# Editing an antibody Fv against ribosomal protein bL33

The target was the bacterial large ribosomal subunit protein bL33.

Target sequence: MARPSRKKRAFFALYCTECMEQFGKRVENYKIMLNPTNTNVKEFTARKFCPRLNKHTIHKAKQISRSQNK

Starting Fv, numbered sequentially along each chain: VH: QVQLPESGPRLVKPSETLSLTCSVSGESIDNDRYLWTWIRQHPGKGLEWIGNILYDGRTSYSPSLKTRLTISIDTSKNQFYLRLNSATAADTAVYYCARWGEDESDDDGESSMVVVWGQGTTVTVSS VL: DIVMTQSPLSLPVTPGEPASISCRSSQSLLDSGGENYLDWYLQKPGQSPQLLIYLASNRASGVPDRFSGSGSGTYFTLKISRVEAEDVGVYYCMQSRQLPRTFGQGTKVEIK

Predicted starting complex, target first:
């Protein structure tokens, strides 16, 4: 059954930027939902705990590229 | 296939700026998958990490070089750059660019670390 | 900075025999998740370095089974079960536990 809403549902992975700088890996610590009409995803950042580094770091958003659970 | 040829002057005079270009072919560098890296190898010695840059311009620098070092990226030209000011003889080395990152699959399967190196370019700092 | 110390610095080998290289770090490379941030690279004569082992024990794609890595914390070993002539070159360990990334001095492996 098609959903009645015209809102886009989009899941985004939040990856730790310091892990990327240090290890060359996008360590995806969180999954969140964002409304792209209200948020510029390329500019989205959040300061969140990174378990890999055991400290709070800046995380950036990346849309989950394969749409595995849409 | 991804290639990372380095280019720039082979001879640099002391106190001048050492400038190198890494030209990436075989893929776009305008993505967040990889860490773009400069590493150098001194004559008869080992390897030294210089610094990294991400596609959006964020950098990490070796503390020993940080005050003289600028790494920059131009995604429209598919290139990233090394500038090292106030060159001395200690900067004589073979300079490599490299790409660090995981080999990502569409499957939720295994990823592995992949490092691609350029062929290296020799820079001599001499009067 | 984390200092990486390799031993031996020169390793003459006979083809068909095993070889072993050690790498010691001045600080632990083990994170809270159990990963050891230690890579091994080989630089064959006239070539750029190539990744052999990442995270202490994982072989990179295309690396023969005769190469294996082991160790944890501050002491790591690269083993070649049966050395071949194509294995000559300089072997480096590198840590990526913290910036700056740092390399060992290198171990030159050559045929006796």
């Amino acid at each position: 059954m098609a959903r009645p809403s015209r809102k886009k549902r989009a899941f985004f992975a939040l990856y730790c930027t310091e892990c990327m700088e240090q290890f060359g890996k996008r360590v995806e610590n969180y999954k969140i939902m964002l409304n792209p009409t209200n948020t510029n995803v390329k500019e989205f950042t959040a300061r969140k705990f990174c378990p890999r580094l055991n400290k709070h770091t800046i995380h950036k958003a990346k849309q989950i590229s394969r749409s595995q659970n849409k | 296939q991804v290639q990372l040829p380095e280019s720039g002057p082979r001879l640099v005079k002391p106190s001048e700026t050492l400038s190198l270009t890494c030209s990436v072919s075989g893929e776009s560098i305008d993505n967040d998958r990889y860490l773009w890296t400069w590493i150098r190898q001194h004559p008869g010695k080992g390897l030294e990490w210089i610094g990294n840059i991400l596609y959006d311009g964020r950098t990490s620098y070796s503390p020993s070089l940080k005050t003289r070092l600028t790494i920059s990226i131009d995604t429209s030209k598919n290139q990233f750059y090394l500038r090292l000011n106030s060159a001395t003889a200690a900067d004589t080395a073979v300079y490599y660019c490299a790409r660090w990152g995981e080999d990502e699959s569409d499957d939720d399967g295994e990823s592995s670390m992949v490092v691609v190196w350029g062929q290296g370019t020799t820079v001599t700092v001499s009067s | 900075d984390i200092v990486m110390t390799q031993s031996p610095l020169s390793l003459p080998v006979t083809p068909g025999e095993p070889a072993s290289i050690s790498c010691r770090s001045s600080q632990s490379l083990l994170d809270s998740g159990g990963e050891n941030y230690l890579d091994w690279y080989l630089q064959k004569p006239g070539q750029s370095p190539q990744l052999l082992i990442y995270l202490a024990s994982n072989r990179a794609s295309g690396v023969p089974d005769r190469f294996s890595g082991s160790g944890s914390g501050t002491y790591f070993t690269l083993k070649i079960s049966r050395v071949e002539a194509e294995d000559v070159g300089v072997y480096y360990c590198m840590q990526s536990r913290q910036l700056p990334r740092t390399f060992g001095q290198g171990t030159k492996v050559e045929i006796k």

All structures and outcomes described here came from computed predictions, not from measurement.

## The VL CDR3 contact with target Q22

Trial 1 tested VL R97P, which was predicted to be detrimental to binding. The backbone of VL R97 had formed a hydrogen bond with target Q22. Proline lacks an amide hydrogen and restricts the backbone, so it may have disturbed this bond, although the variant could not be placed reliably on the target. The starting design remained the template, the best design so far and the basis for the next edit.

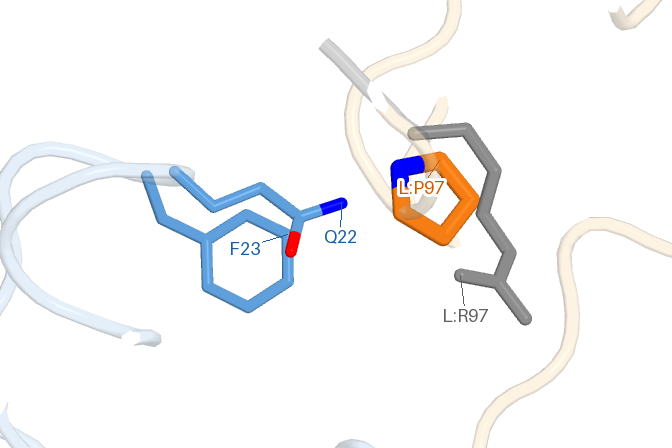
VL R97P is shown with target Q22 and F23, with the old side chain gray, the new one orange and target residues blue. In every panel, a dashed line is a polar contact in that particular model; the discussion ignores those that don't recur across predictions.

## VH CDR1 and CDR2 around target M20 and E21

With VH R58H in place in trial 2, the binder appeared roughly to match the template in predicted binding. VH R58 had rested against target T17 and formed a salt bridge with target E21, but it also lay near the positive charge of target K60. Histidine instead packed against E21 and hydrogen-bonded to it. These contacts and the relief of repulsion may have offset the losses. The edit was not kept.

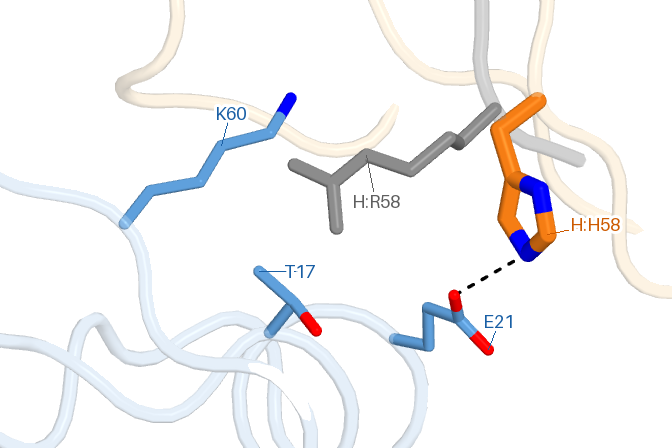
VH R58H is shown with target T17, E21 and K60.

Once VH R58H + VH S60A was introduced in trial 3, the binder was predicted to hold the target more loosely. VH S60 had only grazed target E21, and the variant gave no dependable pose. Since the histidine alone had been about neutral, removing the serine hydroxyl probably caused the decline, either by itself or together with the loss of arginine. The pair was discarded.

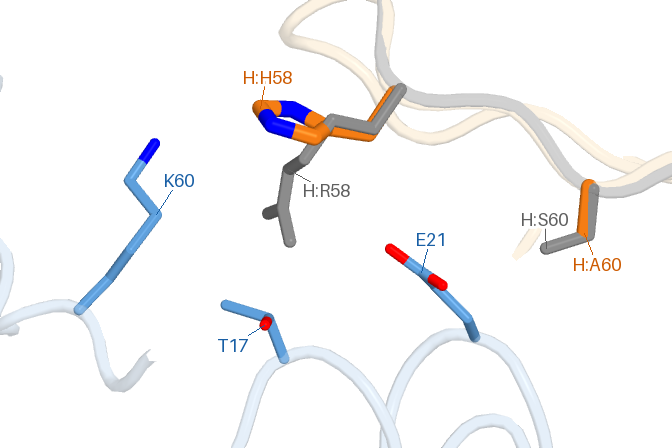
VH R58H + VH S60A is laid onto the template's pose beside target T17, E21 and K60.

In trial 4, the complex bearing VH D32M + VH L54R was modelled as likely looser than that of the template. VH D32 had formed a hydrogen bond with target Y15 and a salt bridge with target R26, while VH L54 lay against target M20. The new contacts were uncertain. Methionine removed a complementary charge and arginine brought charge to a hydrophobic contact, so either could have been responsible. Neither was retained.

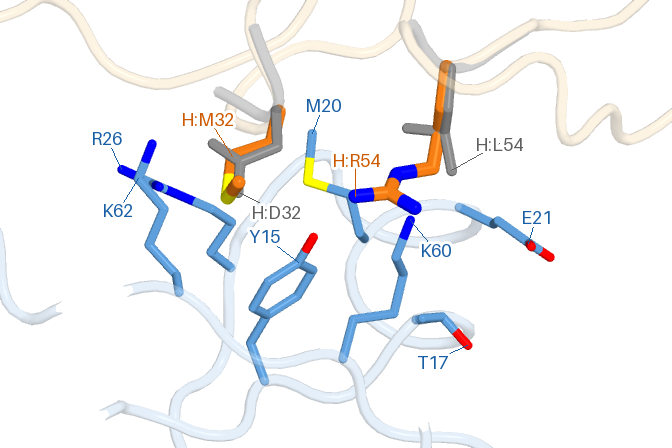
VH D32M + VH L54R is laid onto the template's pose among target residues including Y15, M20 and R26.

## VL CDR1 beside target F23

In trial 5, VL Y37E produced looser predicted binding than the template and was set aside. The ring of VL Y37 had packed against target F23 and R52. Glutamate could in principle pair with the arginine, but it offered no comparable surface to the phenylalanine. Lost packing was a plausible cause, though no reliable pose was available to support it.

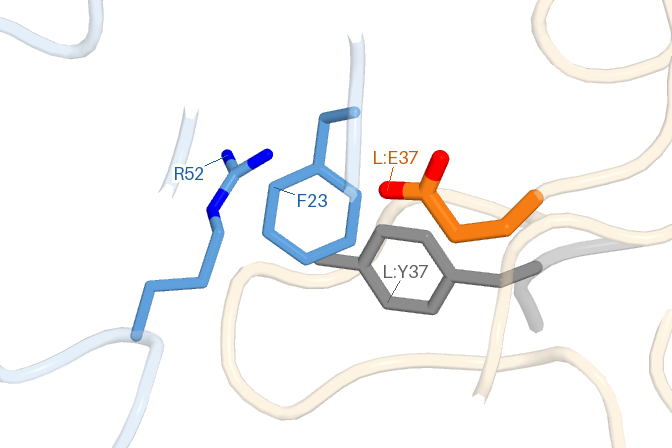
VL Y37E is shown with target F23 and R52.

## VH CDR3 and the target backbone

For trial 6, calculations indicated that VH M113R favored complex formation. Methionine had leaned on target K25, whereas arginine formed hydrogen bonds with the backbone of target F23 and G24. Here a target helix gave way to a loop, and such junctions often expose carbonyl oxygens that suit a long hydrogen-bond donor.

Elsewhere, VH R58 gained packing against target E21, and VH E104 gained a salt bridge with target K62 while approaching the like charge of target E28. This variant became the template.

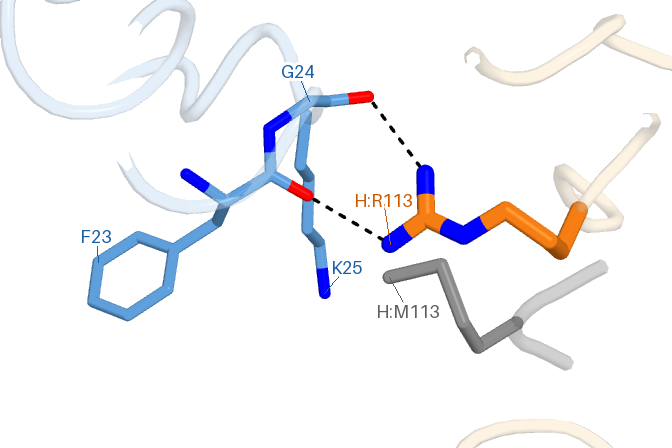
VH M113R is shown with target F23, G24 and K25.

Trial 7 tested VH G109R, which was predicted to be strongly detrimental. VH G109 had made only glancing contact with target Q68, and the variant had no trustworthy pose, so the contacts did not explain the loss. The loop may have needed the small size or backbone freedom of glycine, which was retained.

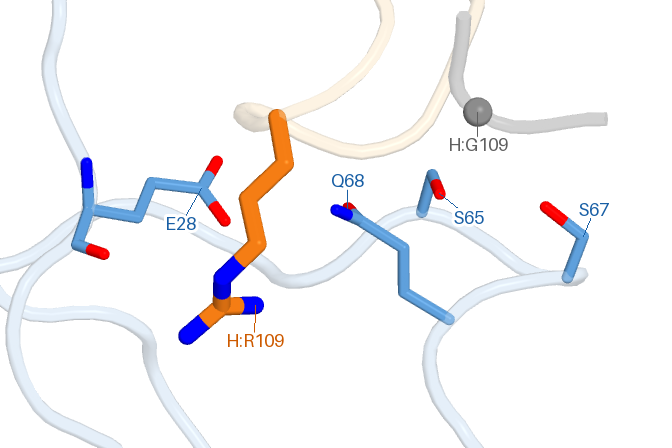
VH G109R is laid onto the template's pose beside target E28, S65, S67 and Q68.

## The CDR1 loops at target R26 and R52

With VH D30E + VH R33L in place in trial 8, the binder was predicted to fall far short of the template. VH D30 had just brushed target K42, and VH R33 had packed against target R26. Leucine removed a positive charge near R26, but arginines can stack despite their like charges, and that contact may have been useful. Without a reliable pose or separate variants, neither edit could be singled out, and both were dropped.

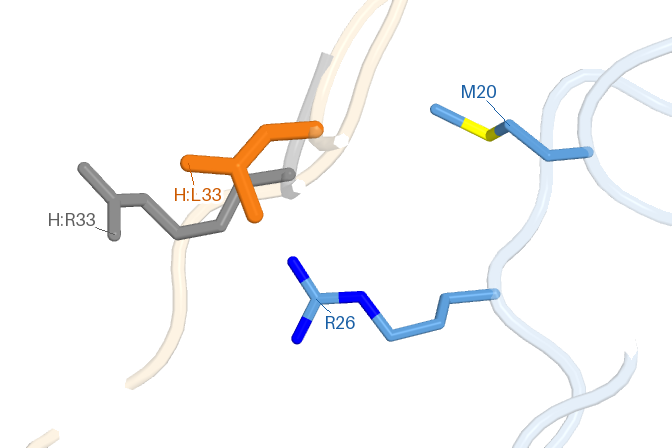
VH R33L is shown with target M20 and R26.

Once VH D32A + VL Y37D was introduced in trial 9, the binder was expected to bind much more loosely. Alanine could not reproduce the bonds from VH D32 to target Y15 and R26. Aspartate removed the VL tyrosine that lay against target F23 and, in this template, hydrogen-bonded to target R52. Two separate patches were thus altered at once, and the resulting pose was uncertain. The template stayed unchanged.

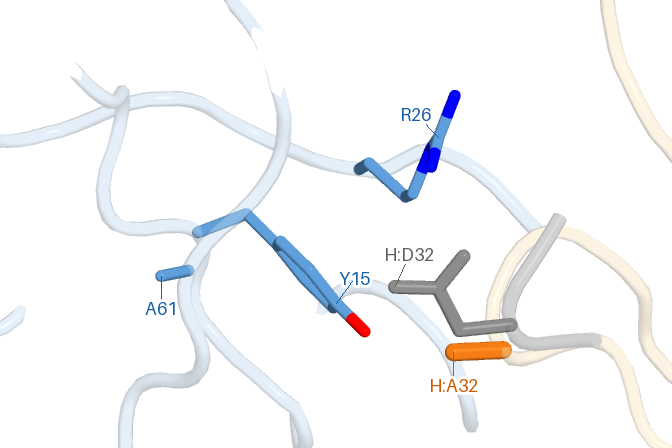
VH D32A is laid onto the template's pose beside target Y15, R26 and A61.

In trial 10, the complex bearing VL D31N was modelled as likely far looser than that of the template. VL D31 had packed against target R52 and formed a salt bridge with it, whereas asparagine scarcely touched it. The hydrogen bonds from VH N52 to the target E21 backbone and from VH R113 to the target F23 backbone also disappeared. Because the two side chains are nearly the same size, the result pointed to a need for negative charge here. The aspartate stayed.

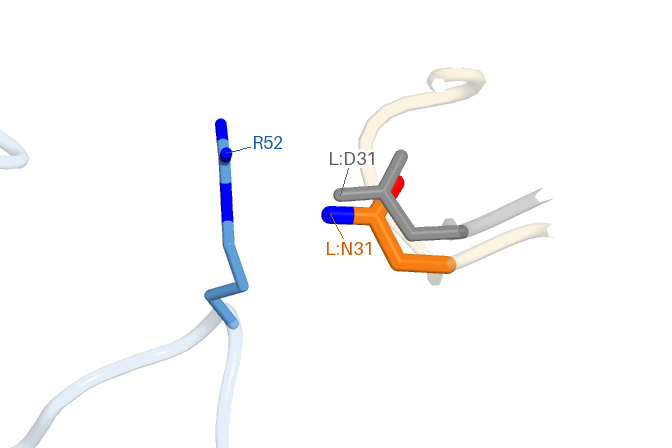
VL D31N is shown with target R52.

## VH CDR2 at target E21 and Y15

In trial 11, VH S60N produced tighter predicted binding than the template. Serine had hardly reached target E21, but the longer asparagine packed against it and formed a hydrogen bond, as suits an amide facing a carboxylate. This apparently outweighed the loss of the VH N52 bond to the E21 backbone, and of packing by VH L54 on target M20 and VH R58 on E21. The edit was carried forward.

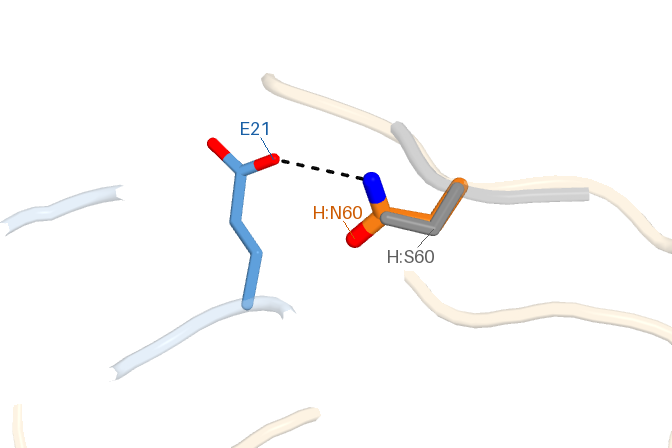
VH S60N is shown with target E21.

For trial 12, calculations indicated that VH L54Y + VH S112I favored complex formation. VH L54 had by then been resting against target E21. Tyrosine instead packed against target M20 and hydrogen-bonded to target Y15, combining a hydrophobic ring with a polar tip. VH E104 gained contacts with target S65 and R66, while losses included the VH D32 bond to Y15 and the VH R58 salt bridge with E21.

Neither serine nor isoleucine at VH position 112 contacted the target consistently. The tyrosine offered the more direct explanation, but an effect of isoleucine on the shape of VH CDR3 could not be excluded. Both edits entered the template.

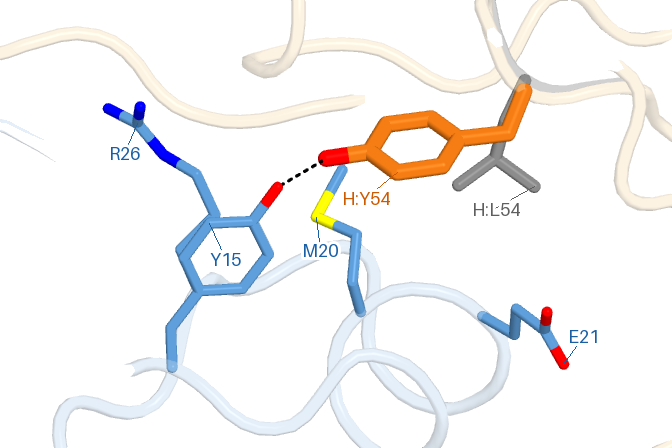
VH L54Y is shown with target Y15, M20, E21 and R26.

## VL CDR1 facing target R52

Trial 13 tested VL Y37D alone, and it was predicted to be strongly detrimental. The tyrosine's packing on target F23 and hydrogen bond to target R52 gave way to salt bridges with target K25 and R52. However, the binder shifted, breaking the salt bridges from VH D30 to target K42 and from VH D32 to target R26. The new charge pairs apparently could not repay the loss of the ring and of these distant contacts. The edit was rejected.

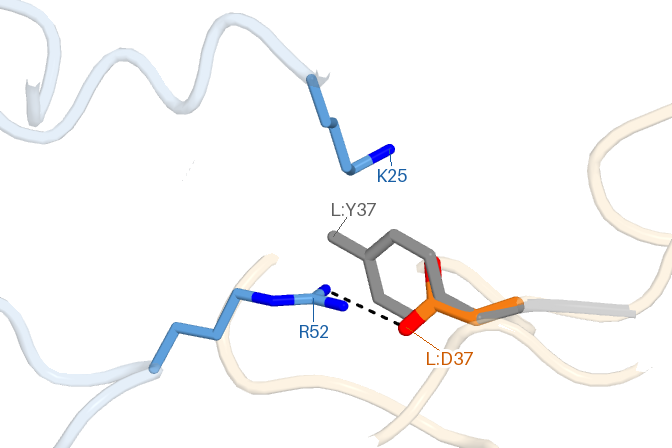
VL Y37D is shown with target K25 and R52, with the template laid onto the new pose.

With VL G33D + VL Y37E in place in trial 14, the binder was predicted to underperform the template by a wide margin. VL G33 had only skimmed target R52, and its replacement paired with target K25. VL E37 formed salt bridges with both K25 and R52 but lacked the tyrosine's contact with target F23. Again the binder moved, and the same VH CDR1 salt bridges broke. The pair was dropped. Although the share due to VL G33D was unknown, every variant with an acid at VL position 37 had fared worse than its template.

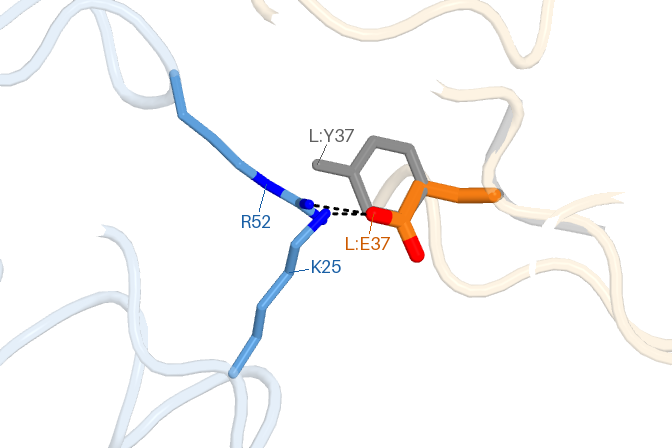
VL Y37E is shown with target K25 and R52, with the template laid onto the new pose.

## The VH tyrosines near target M20 and K42

Once VH Y34I + VH Y55D was introduced in trial 15, the binder was predicted to bind more loosely. VH position 34 made only marginal contact with target M20 before and after. At VH position 55, packing against target K42 was exchanged for a salt bridge with target K60. VH D32 replaced VH Y54 as the hydrogen-bond partner of target Y15, while VH E102 lost its salt bridge with target K25 and VH E104 its hydrogen bond to target S65. These scattered losses may have outweighed the gains, but could not be assigned to either edit. Neither was kept.

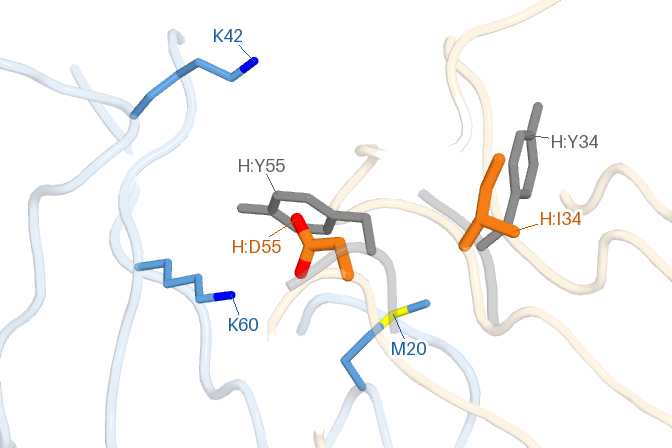
VH Y34I + VH Y55D is shown with target M20, K42 and K60.

## VH CDR3 at target F23 and G24

In trial 16, the complex bearing VH R113Y was modelled as likely far looser than that of the template. The edit removed the arginine that bonded to the backbone of target F23 and G24, and no dependable pose emerged. A rigid ring with a single hydroxyl probably could not replace the flexible arginine and its several donors, which the original methionine had also lacked. Arginine was retained.

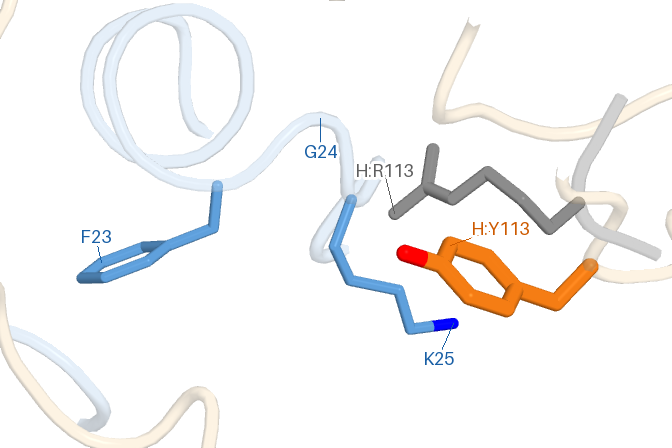
VH R113Y is shown with target F23, G24 and K25.

## The whole interface

The best design came from trial 12 and carried VH L54Y + VH S60N + VH S112I + VH M113R, with VL unchanged. Its predicted binding was far better than that of the starting design, and its interface was modelled with confidence.

Final sequence: VH: QVQLPESGPRLVKPSETLSLTCSVSGESIDNDRYLWTWIRQHPGKGLEWIGNIYYDGRTNYSPSLKTRLTISIDTSKNQFYLRLNSATAADTAVYYCARWGEDESDDDGESIRVVVWGQGTTVTVSS VL: DIVMTQSPLSLPVTPGEPASISCRSSQSLLDSGGENYLDWYLQKPGQSPQLLIYLASNRASGVPDRFSGSGSGTYFTLKISRVEAEDVGVYYCMQSRQLPRTFGQGTKVEIK

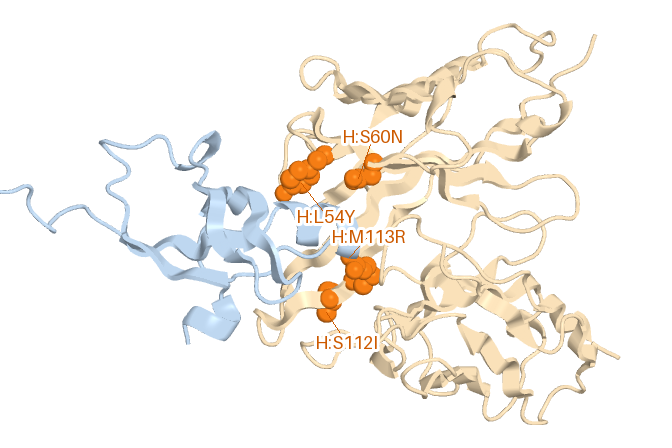
The final complex is shown with the target pale blue, the binder pale orange and the side chains that differ from the start as orange spheres.

The predictions favored a binder that surrounded target residues M20 to G24 with hydrogen-bond donors and aromatic rings. Arginine suited VH position 113, facing the target backbone, and asparagine suited VH position 60, facing target E21. VL R97 and VL R101 added hydrogen bonds around target Q22. VL Y37 and VH W100 covered target F23, while VH Y54, tested only alongside VH I112, spanned target M20 and Y15.

Around this center, the favored design met basic target residues with acids: VH D30 at target K42, VH D32 at R26, VH D56 at K60, VH E102 at K25, VH E104 at R66, and VL D31 and VL E35 at R52.

The predictions argued against neutralizing VL D31, replacing VH R113 with tyrosine, or placing proline at VL position 97 or arginine at VH position 109. Most consistently, they disfavored trading the ring of VL Y37 for an acid, even when that acid formed new salt bridges.